The target is a cytosolic protein from Bacillaceae.

Target sequence: MPILRPIMGRFEKQCETSDQHLDPTLQTRYYKKNSSELFLLLEQLLRRKQNLRIISSSREHGEIAAELNGAKKCFAVITVTGLMPLETAVDITISTEQSSPLGIYPTLKKELLSLYDAINNEFEFIGAGRYGNK

Starting nanobody (VHH) binder, numbered sequentially along the chain: QVQLVESGGGLVQPGGSLRLSCAASGSTFFIFRMGWYRQAPGEQRESVASMNRGGGPYYADSVKGRFTISRDNAKNTVALQMNSLKPEDTAVYYCHAVQYRGSRIYQYWGQGTQVTVSS

This is the structural model for those sequences.
């Protein structure tokens, strides 16, 4: 059975991940790597991506802010949080100042999941939503 | 545009406890980092504790083990539980927030709340 999304949700200009997100694909993803090492390697990965420009990178706060220049200009904030020596959470927020006639949220979600795909290709994924979604 | 409102300061004896609270309002854009700075008379403002939106608490060495920061992203609130207070903790405590809006980085400060640790 398809689940209808509320029409107002399609026009949201911000899309984020969280452990308890109702959309399983937007639940926080966890990786088997030390948080400091993951942060440095993630920063290198992002510098290699086409149409992505790092605006700000803070190792102290585990934050990388980047501009994405695809079909719509978007802005990502990626956070890296170490829980245990080999258990690191990565959260992503995508936002935009632009709009779309049918709503911009699906575009934001697509960009967010594309970033996670790249991260999953580089690091060992171990679970989502505090491991409720493997 | 973002307004930060602190509460919870006051006068306390050494060894006592206080809980500071701060609420952010005035924007529908996410607040990415929230935290606390403090400034004693004649000193530079210094970072005390902060959390990014995914968690990841940071503490200054001088407060580790005594202070605990917590955050509620849905309410845009941050709190600082201060235990085992020392006279050296006497300062004005400022709520601080960082917001990314497009490519721009905005910082916001509260008005400050006085914490005095004295016998």
């Amino acid at each position: 059975m398809p689940i209808l999304r509320p029409i107002m949700g399609r026009f949201e200009k911000q899309c984020e991940t969280s452990d308890q997100h109702l959309d399983p694909t937007l639940q926080t993803r966890y990786y088997k790597k030390n948080s400091s090492e993951l942060f440095l390697l993630l920063e290198q990965l992002l510098r290699r991506k086409q149409n992505l420009r790092i605006i700000s990178s803070s190792r102290e706060h585990g934050e990388i802010a980047a501009e994405l220049n695809g079909a719509k200009k978007c802005f990502a904030v990626i956070t890296v949080t170490g829980l245990m020596p080999l258990e690191t959470a990565v959260d992503i927020t995508i936002s935009t100042e632009q709009s779309s006639p049918l709503g911009i949220y699906p575009t934001l979600k697509k960009e967010l999941l594309s970033l996670y795909d790249a991260i999953n290709n580089e690091f060992e994924f171990i679970g989502a939503g505090r491991y409720g979604n493997k | 545009q973002v307004q930060l409102v602190e509460s919870g300061g006051g006068l306390v004896q050494p060894g006592g406890s206080l809980r500071l609270s701060c609420a952010a309002s005035g924007s529908t854009f996410f607040i990415f980092r929230m935290g606390w700075y403090r400034q004693a008379p004649g000193e530079q403002r210094e970072s005390v504790a902060s959390m990014n939106r995914g968690g990841g608490p940071y503490y200054a060495d001088s407060v580790k083990g005594r202070f605990t920061i917590s955050r509620d992203n849905a309410k845009n609130t941050v709190a600082l539980q201060m235990n085992s207070l020392k006279p050296e903790d006497t300062a004005v405590y400022y709520c601080h927030a960082v917001q990314y809006r497009g490519s721009r980085i905005y910082q916001y400060w509260g008005q400050g709340t006085q914490v005095t640790v004295s016998s």

All structures and mutation effects described here come from computation, with none measured experimentally.

## Variant 1

What does R33E+R101K, in the binder's CDR1 and CDR3 loops, do?

Result: The pair is predicted to be severely damaging, and no reliable binding mode emerges. Binder R33 originally lies against target H61 and forms a salt bridge with E63, whereas R101 only grazes target E97. Charge reversal beside E63 is a plausible cause, though untested alone.

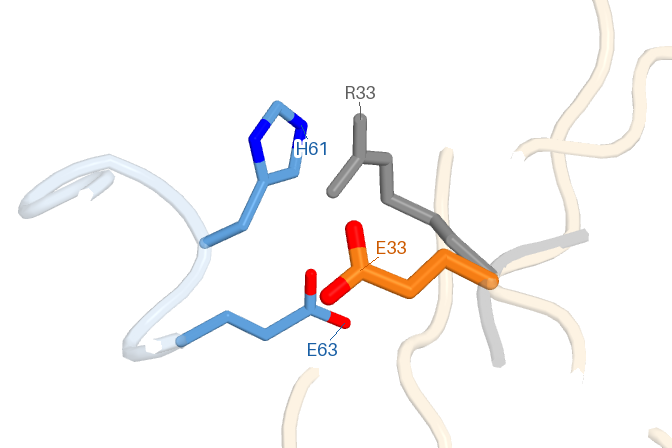
R33E overlaid on the earlier pose near target H61 and E63, with the old side chain gray, the new one orange and target residues blue. Dashes in these pictures mark polar contacts in a single prediction; a bond that most other predictions lack is treated as absent in the text.

## Variant 2

How does F30W+N52S, spanning CDR1 and CDR2, fare?

Result: It is predicted to be highly damaging, leaving the binder's placement uncertain. Binder F30 had contacted target Q14, E16 and T93, while N52 hydrogen-bonded to the target's H61 backbone and touched E63 and T79. Tryptophan may be too bulky, serine too short, or both.

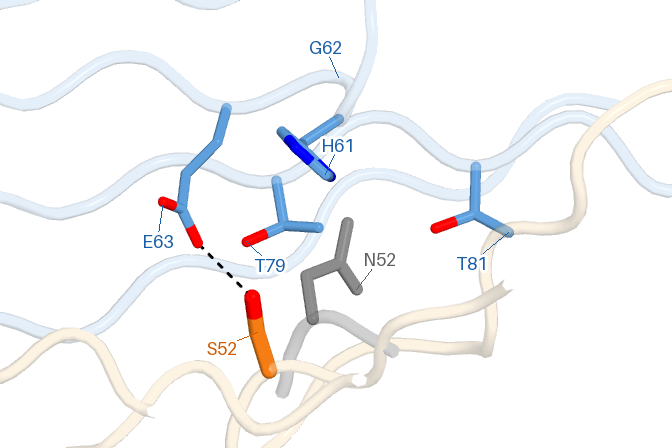
N52S near target H61, E63 and T79.

## Variant 3

What if F30L+F32R replaces two CDR1 rings?

Result: The change is predicted to be strongly damaging, with no dependable model of the complex. Binder F30 had rested on target Q14, E16 and T93, and F32 on V77 and T93. Charged arginine may suit the nonpolar V77 poorly, but the two effects cannot be separated.

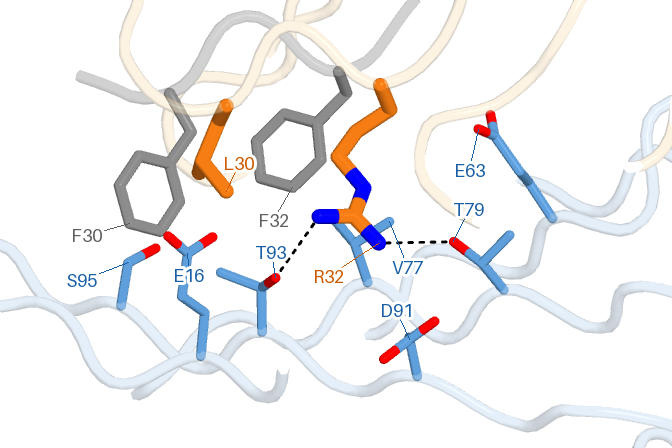
F30L+F32R near target E16, V77 and T93.

## Variant 4

What does R33N do to CDR1?

Result: This single mutation is predicted to be severely damaging, and the binder cannot be placed reliably. Short, neutral asparagine cannot reproduce the salt bridge to target E63, suggesting that arginine's charge and reach matter.

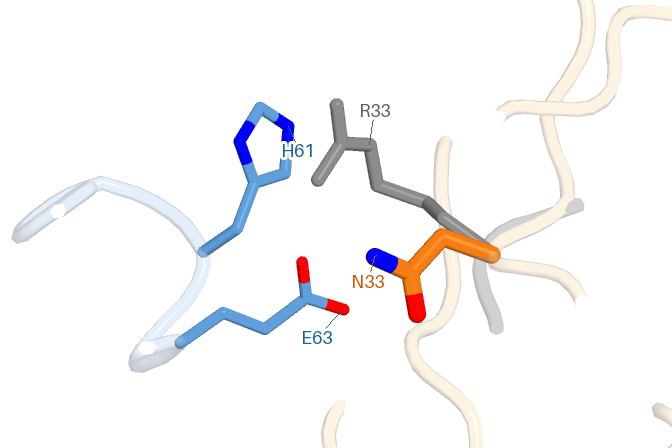
R33N superimposed on the earlier pose beside target H61 and E63.

## Variant 5

How does CDR2 respond to N52D?

Result: The swap is predicted to be highly damaging and yields no trustworthy pose. Aspartate resembles asparagine in shape but lacks its amide donor, which may serve the hydrogen bond to the target's H61 backbone. It would also bring negative charge beside target E63.

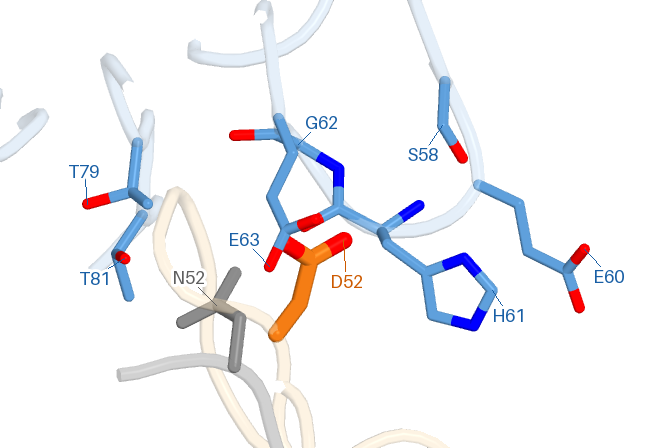
N52D overlaid on the earlier pose near target E60, H61, E63 and T79.

## Variant 6

What follows from F29L in CDR1?

Result: It is predicted to be damaging. Binder F29 only brushes target Q14, and leucine makes no consistent contact. Nearby, binder T28 and F30 lose their backbone hydrogen bonds to Q14, and F30 trades target E16 for S95. The F29 ring may therefore help position the loop.

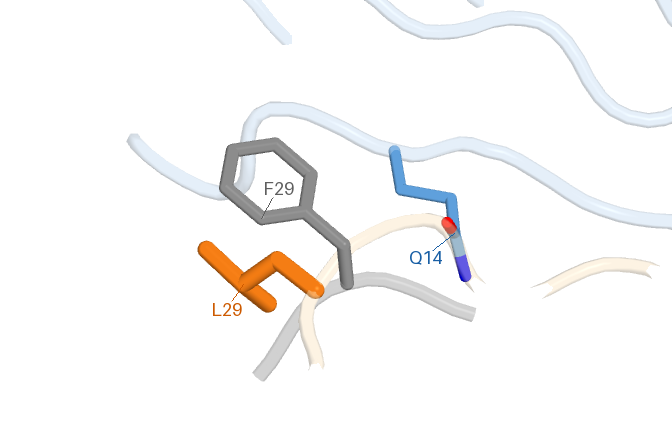
F29L beside target Q14.

## Variant 7

What happens with R33H+G102V, in CDR1 and CDR3?

Result: Together they are predicted to be severely damaging, with no clear binding mode. Histidine, shorter and mostly neutral, probably cannot replace arginine against target E63. Binder G102 had lightly touched target I55, F75 and E97, where valine might add crowding. The starting sequence remains the working design.

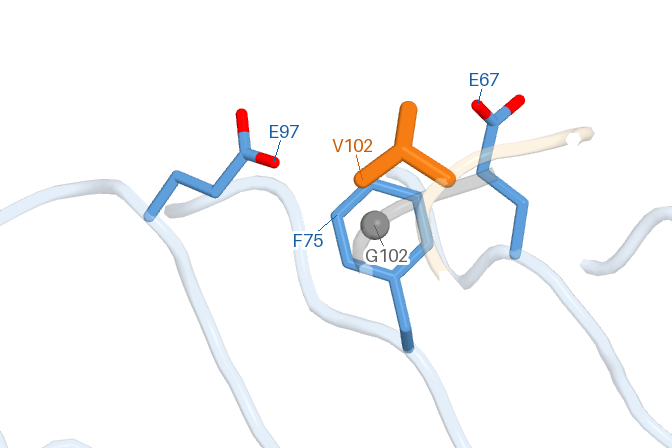
G102V laid over the earlier pose near target E67, F75 and E97.

## Variant 8

What does F30I+F32L do in CDR1?

Result: The pair is predicted to be strongly advantageous and enters the working design. Binder residue 30 moves from target Q14, E16 and T93 to F75 and S95, while residue 32 keeps V77 and exchanges T93 for E63. Binder F29 now meets target S95, and R33 adds packing and a backbone hydrogen bond to E63, although the backbone bonds to Q14 disappear. Smaller nonpolar side chains seem to let the loop settle differently.

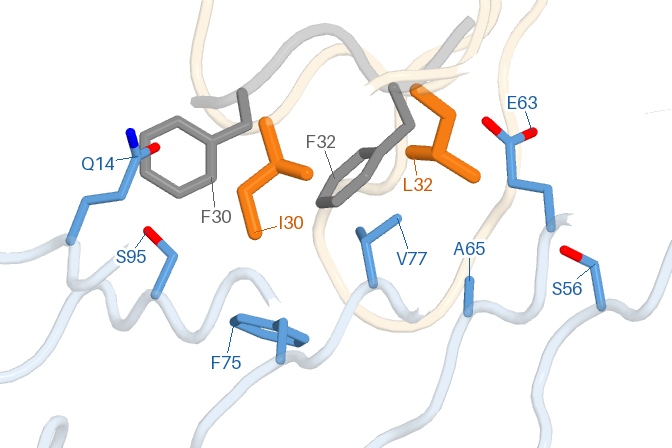
F30I+F32L near target E63, F75, V77 and S95, with the old binder overlaid on the new pose.

## Variant 9

Does P57A in CDR2 make a difference?

Result: It is predicted to be tolerated, with essentially no change, and is not carried forward. Neither proline nor alanine makes lasting contact with the target.

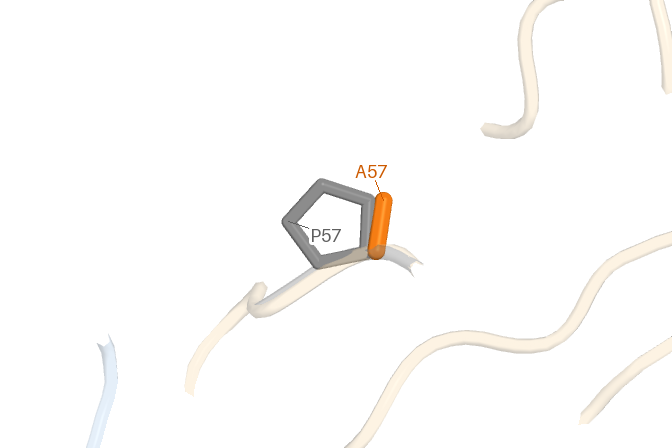
P57A, with no target residue near enough to draw.

## Variant 10

How does F29K+R53G, in CDR1 and CDR2, compare?

Result: This variant is predicted to be highly damaging. Binder F29 had lain against target S95, T96 and E97, contacts that lysine loses. Binder R53 had a salt bridge to target E16 and a hydrogen bond to T93, whereas glycine merely grazes T79. Hydrogen bonds from the binder's R33 backbone to target E63 and from binder S103 to target E67 also vanish. Either mutation could be responsible.

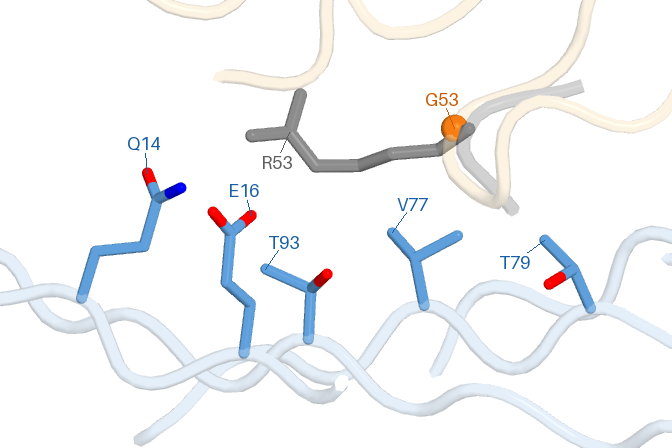
R53G near target E16, T79 and T93.

## Variant 11

What is the effect of Y100V in CDR3?

Result: Valine is predicted to be advantageous and joins the working design. Tyrosine had touched target I55, A65 and F75, and valine retains only F75. However, binder I30 gains target V77 and binder L32 gains A65, so removing bulk may let CDR1 fit more closely.

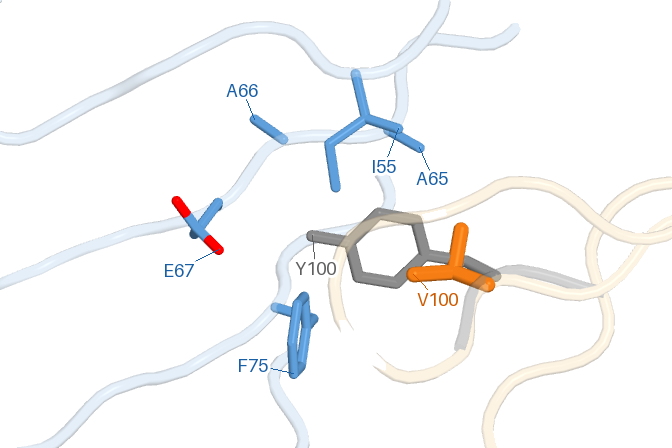
Y100V beside target I55, A65 and F75.

## Variant 12

What comes of F29R+G54N, in CDR1 and CDR2?

Result: The combination is predicted to be strongly damaging. Binder N54 gains a hydrogen bond to target T79 and packing against D91, both of which glycine only skimmed. But residue 29 gives up target F75, S95, T96 and E97 for glancing contact with K13 and Q14. Binder I30 shifts from target V77 to Q14, V100 leaves target F75, and R33 loses its backbone bond. Losing the ring probably outweighs any local gain.

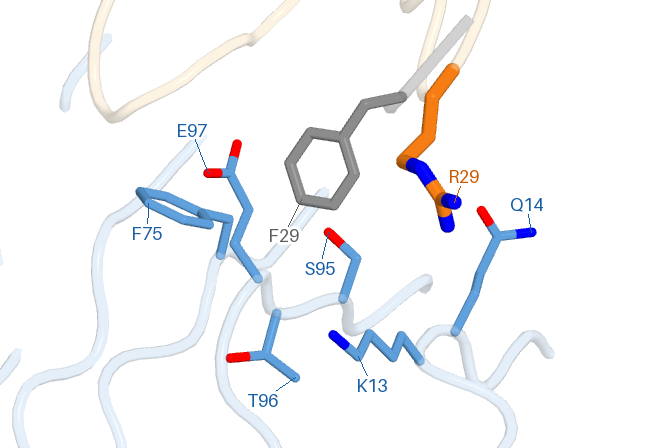
F29R near target K13, Q14, F75 and S95.

## Variant 13

What if I30F returns phenylalanine to CDR1?

Result: The reversal is predicted to be damaging. Isoleucine contacts target V77 and S95, while phenylalanine contacts S95 and T96. Binder F29 loses target F75, although R53 gains contacts with target Q14 and T93. The compact, branched side chain appears to fit this loop better.

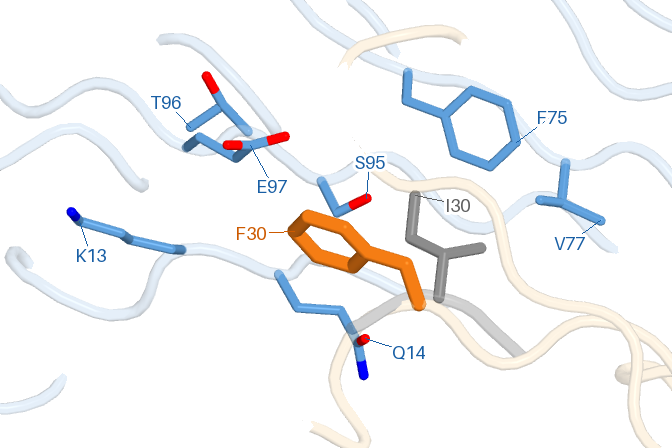
I30F near target V77, S95 and T96.

## Variant 14

How does L32N+P57A, in CDR1 and CDR2, perform?

Result: It is predicted to be advantageous, and both mutations enter the working design. Binder residue 32 keeps target V77 but releases E63 and A65. The backbones of binder T28 and I30 now hydrogen-bond to target Q14, while F29 loses target F75, T96 and E97. Since P57A alone was neutral earlier, L32N is the likelier cause, perhaps by repositioning CDR1.

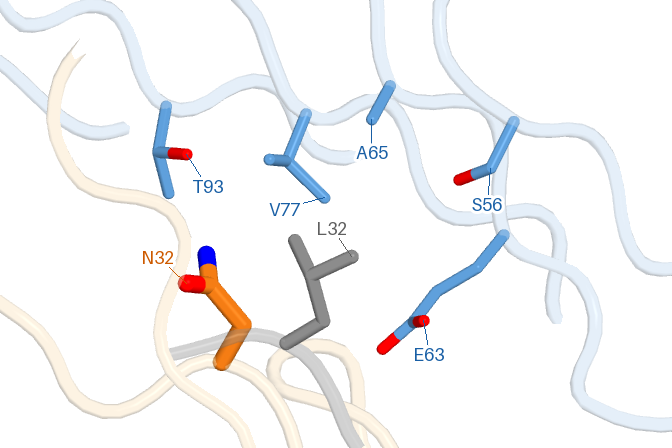
L32N near target E63, A65 and V77.

## Variant 15

What does I30N+I105V, in CDR1 and CDR3, bring?

Result: The pair is predicted to be severely damaging. Binder I30 had a backbone bond to target Q14 and nestled against Q14, E16 and T93. Asparagine instead hydrogen-bonds to S95, and binder T28 also loses its Q14 bond. Residue 105 touches target I55 either way, so lost nonpolar packing at position 30 is the more plausible explanation.

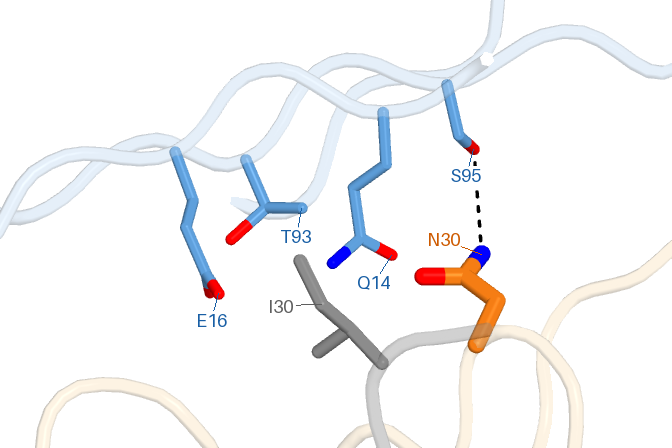
I30N among target Q14, E16, T93 and S95.

## Variant 16

What happens with F29L+N52R, in CDR1 and CDR2?

Result: This is predicted to be highly damaging, and no credible pose is found. Binder F29 had contacted target S95, and N52 had bonded to the target's H61 backbone. Arginine may be too long for that site despite the nearby acidic E63, though F29L was also damaging alone.

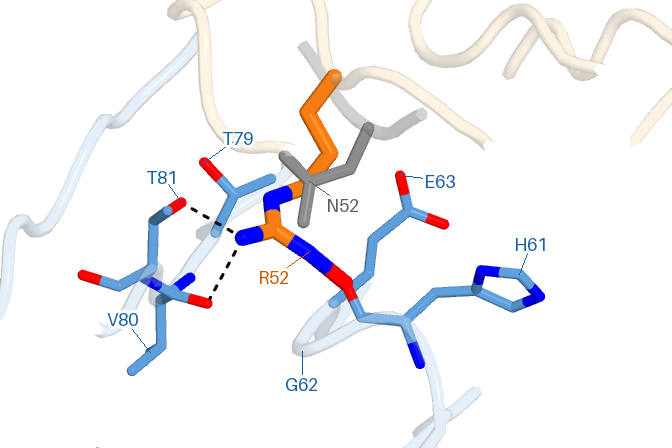
N52R near target H61, E63 and T79.

## Variant 17

What does Y58F in CDR2 change?

Result: It is predicted to be tolerated, with no clear difference, and the working design keeps tyrosine. Both rings lie against target E60 and H61, so the hydroxyl seems dispensable.

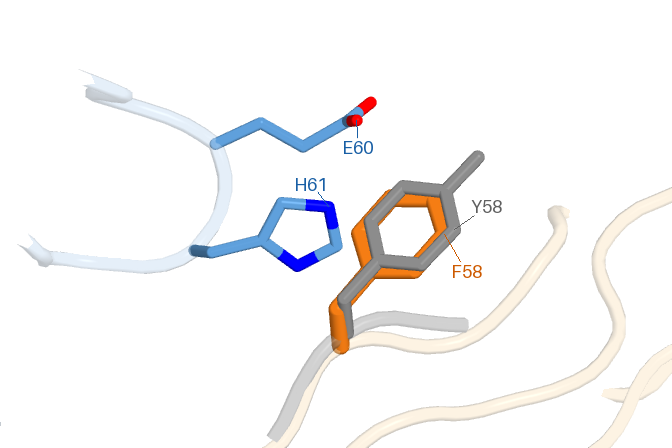
Y58F beside target E60 and H61.

## What the target wants

The best design carries F30I+L32N+P57A+Y100V, where L32N follows F32L for a net F32N. Its interface is modelled with confidence, and it is predicted to be far better than the start.

Final sequence: QVQLVESGGGLVQPGGSLRLSCAASGSTFIINRMGWYRQAPGEQRESVASMNRGGGAYYADSVKGRFTISRDNAKNTVALQMNSLKPEDTAVYYCHAVQVRGSRIYQYWGQGTQVTVSS

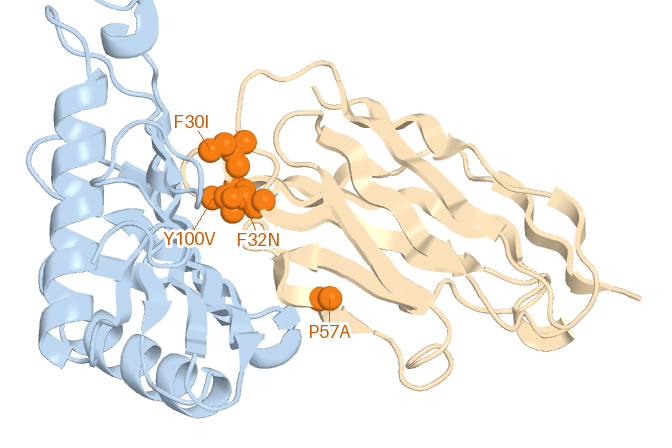
The final complex, with the target pale blue, the binder pale orange and side chains that differ from the start as orange spheres.

The predictions favor a binder that keeps its polar anchors: long, positive R33 against target E63, and the neutral amide of N52 at the target's H61 backbone. Binder R53, paired with target E16, probably belongs with them, although it was never changed alone.

In CDR1, they favor aromatic F29, branched nonpolar I30 against target Q14, E16 and T93, and compact N32 over target V77, with backbone hydrogen bonds to Q14. Elsewhere, valine is preferred to tyrosine at binder position 100, either tested ring serves at 58, and position 57 accepts proline or alanine.

The predictions argue against removing the charge at binder position 33, placing acidic residues near target E63, or replacing the F29 ring. Paired mutations also cast doubt on resizing residue 52 and on making residue 30 polar or very bulky.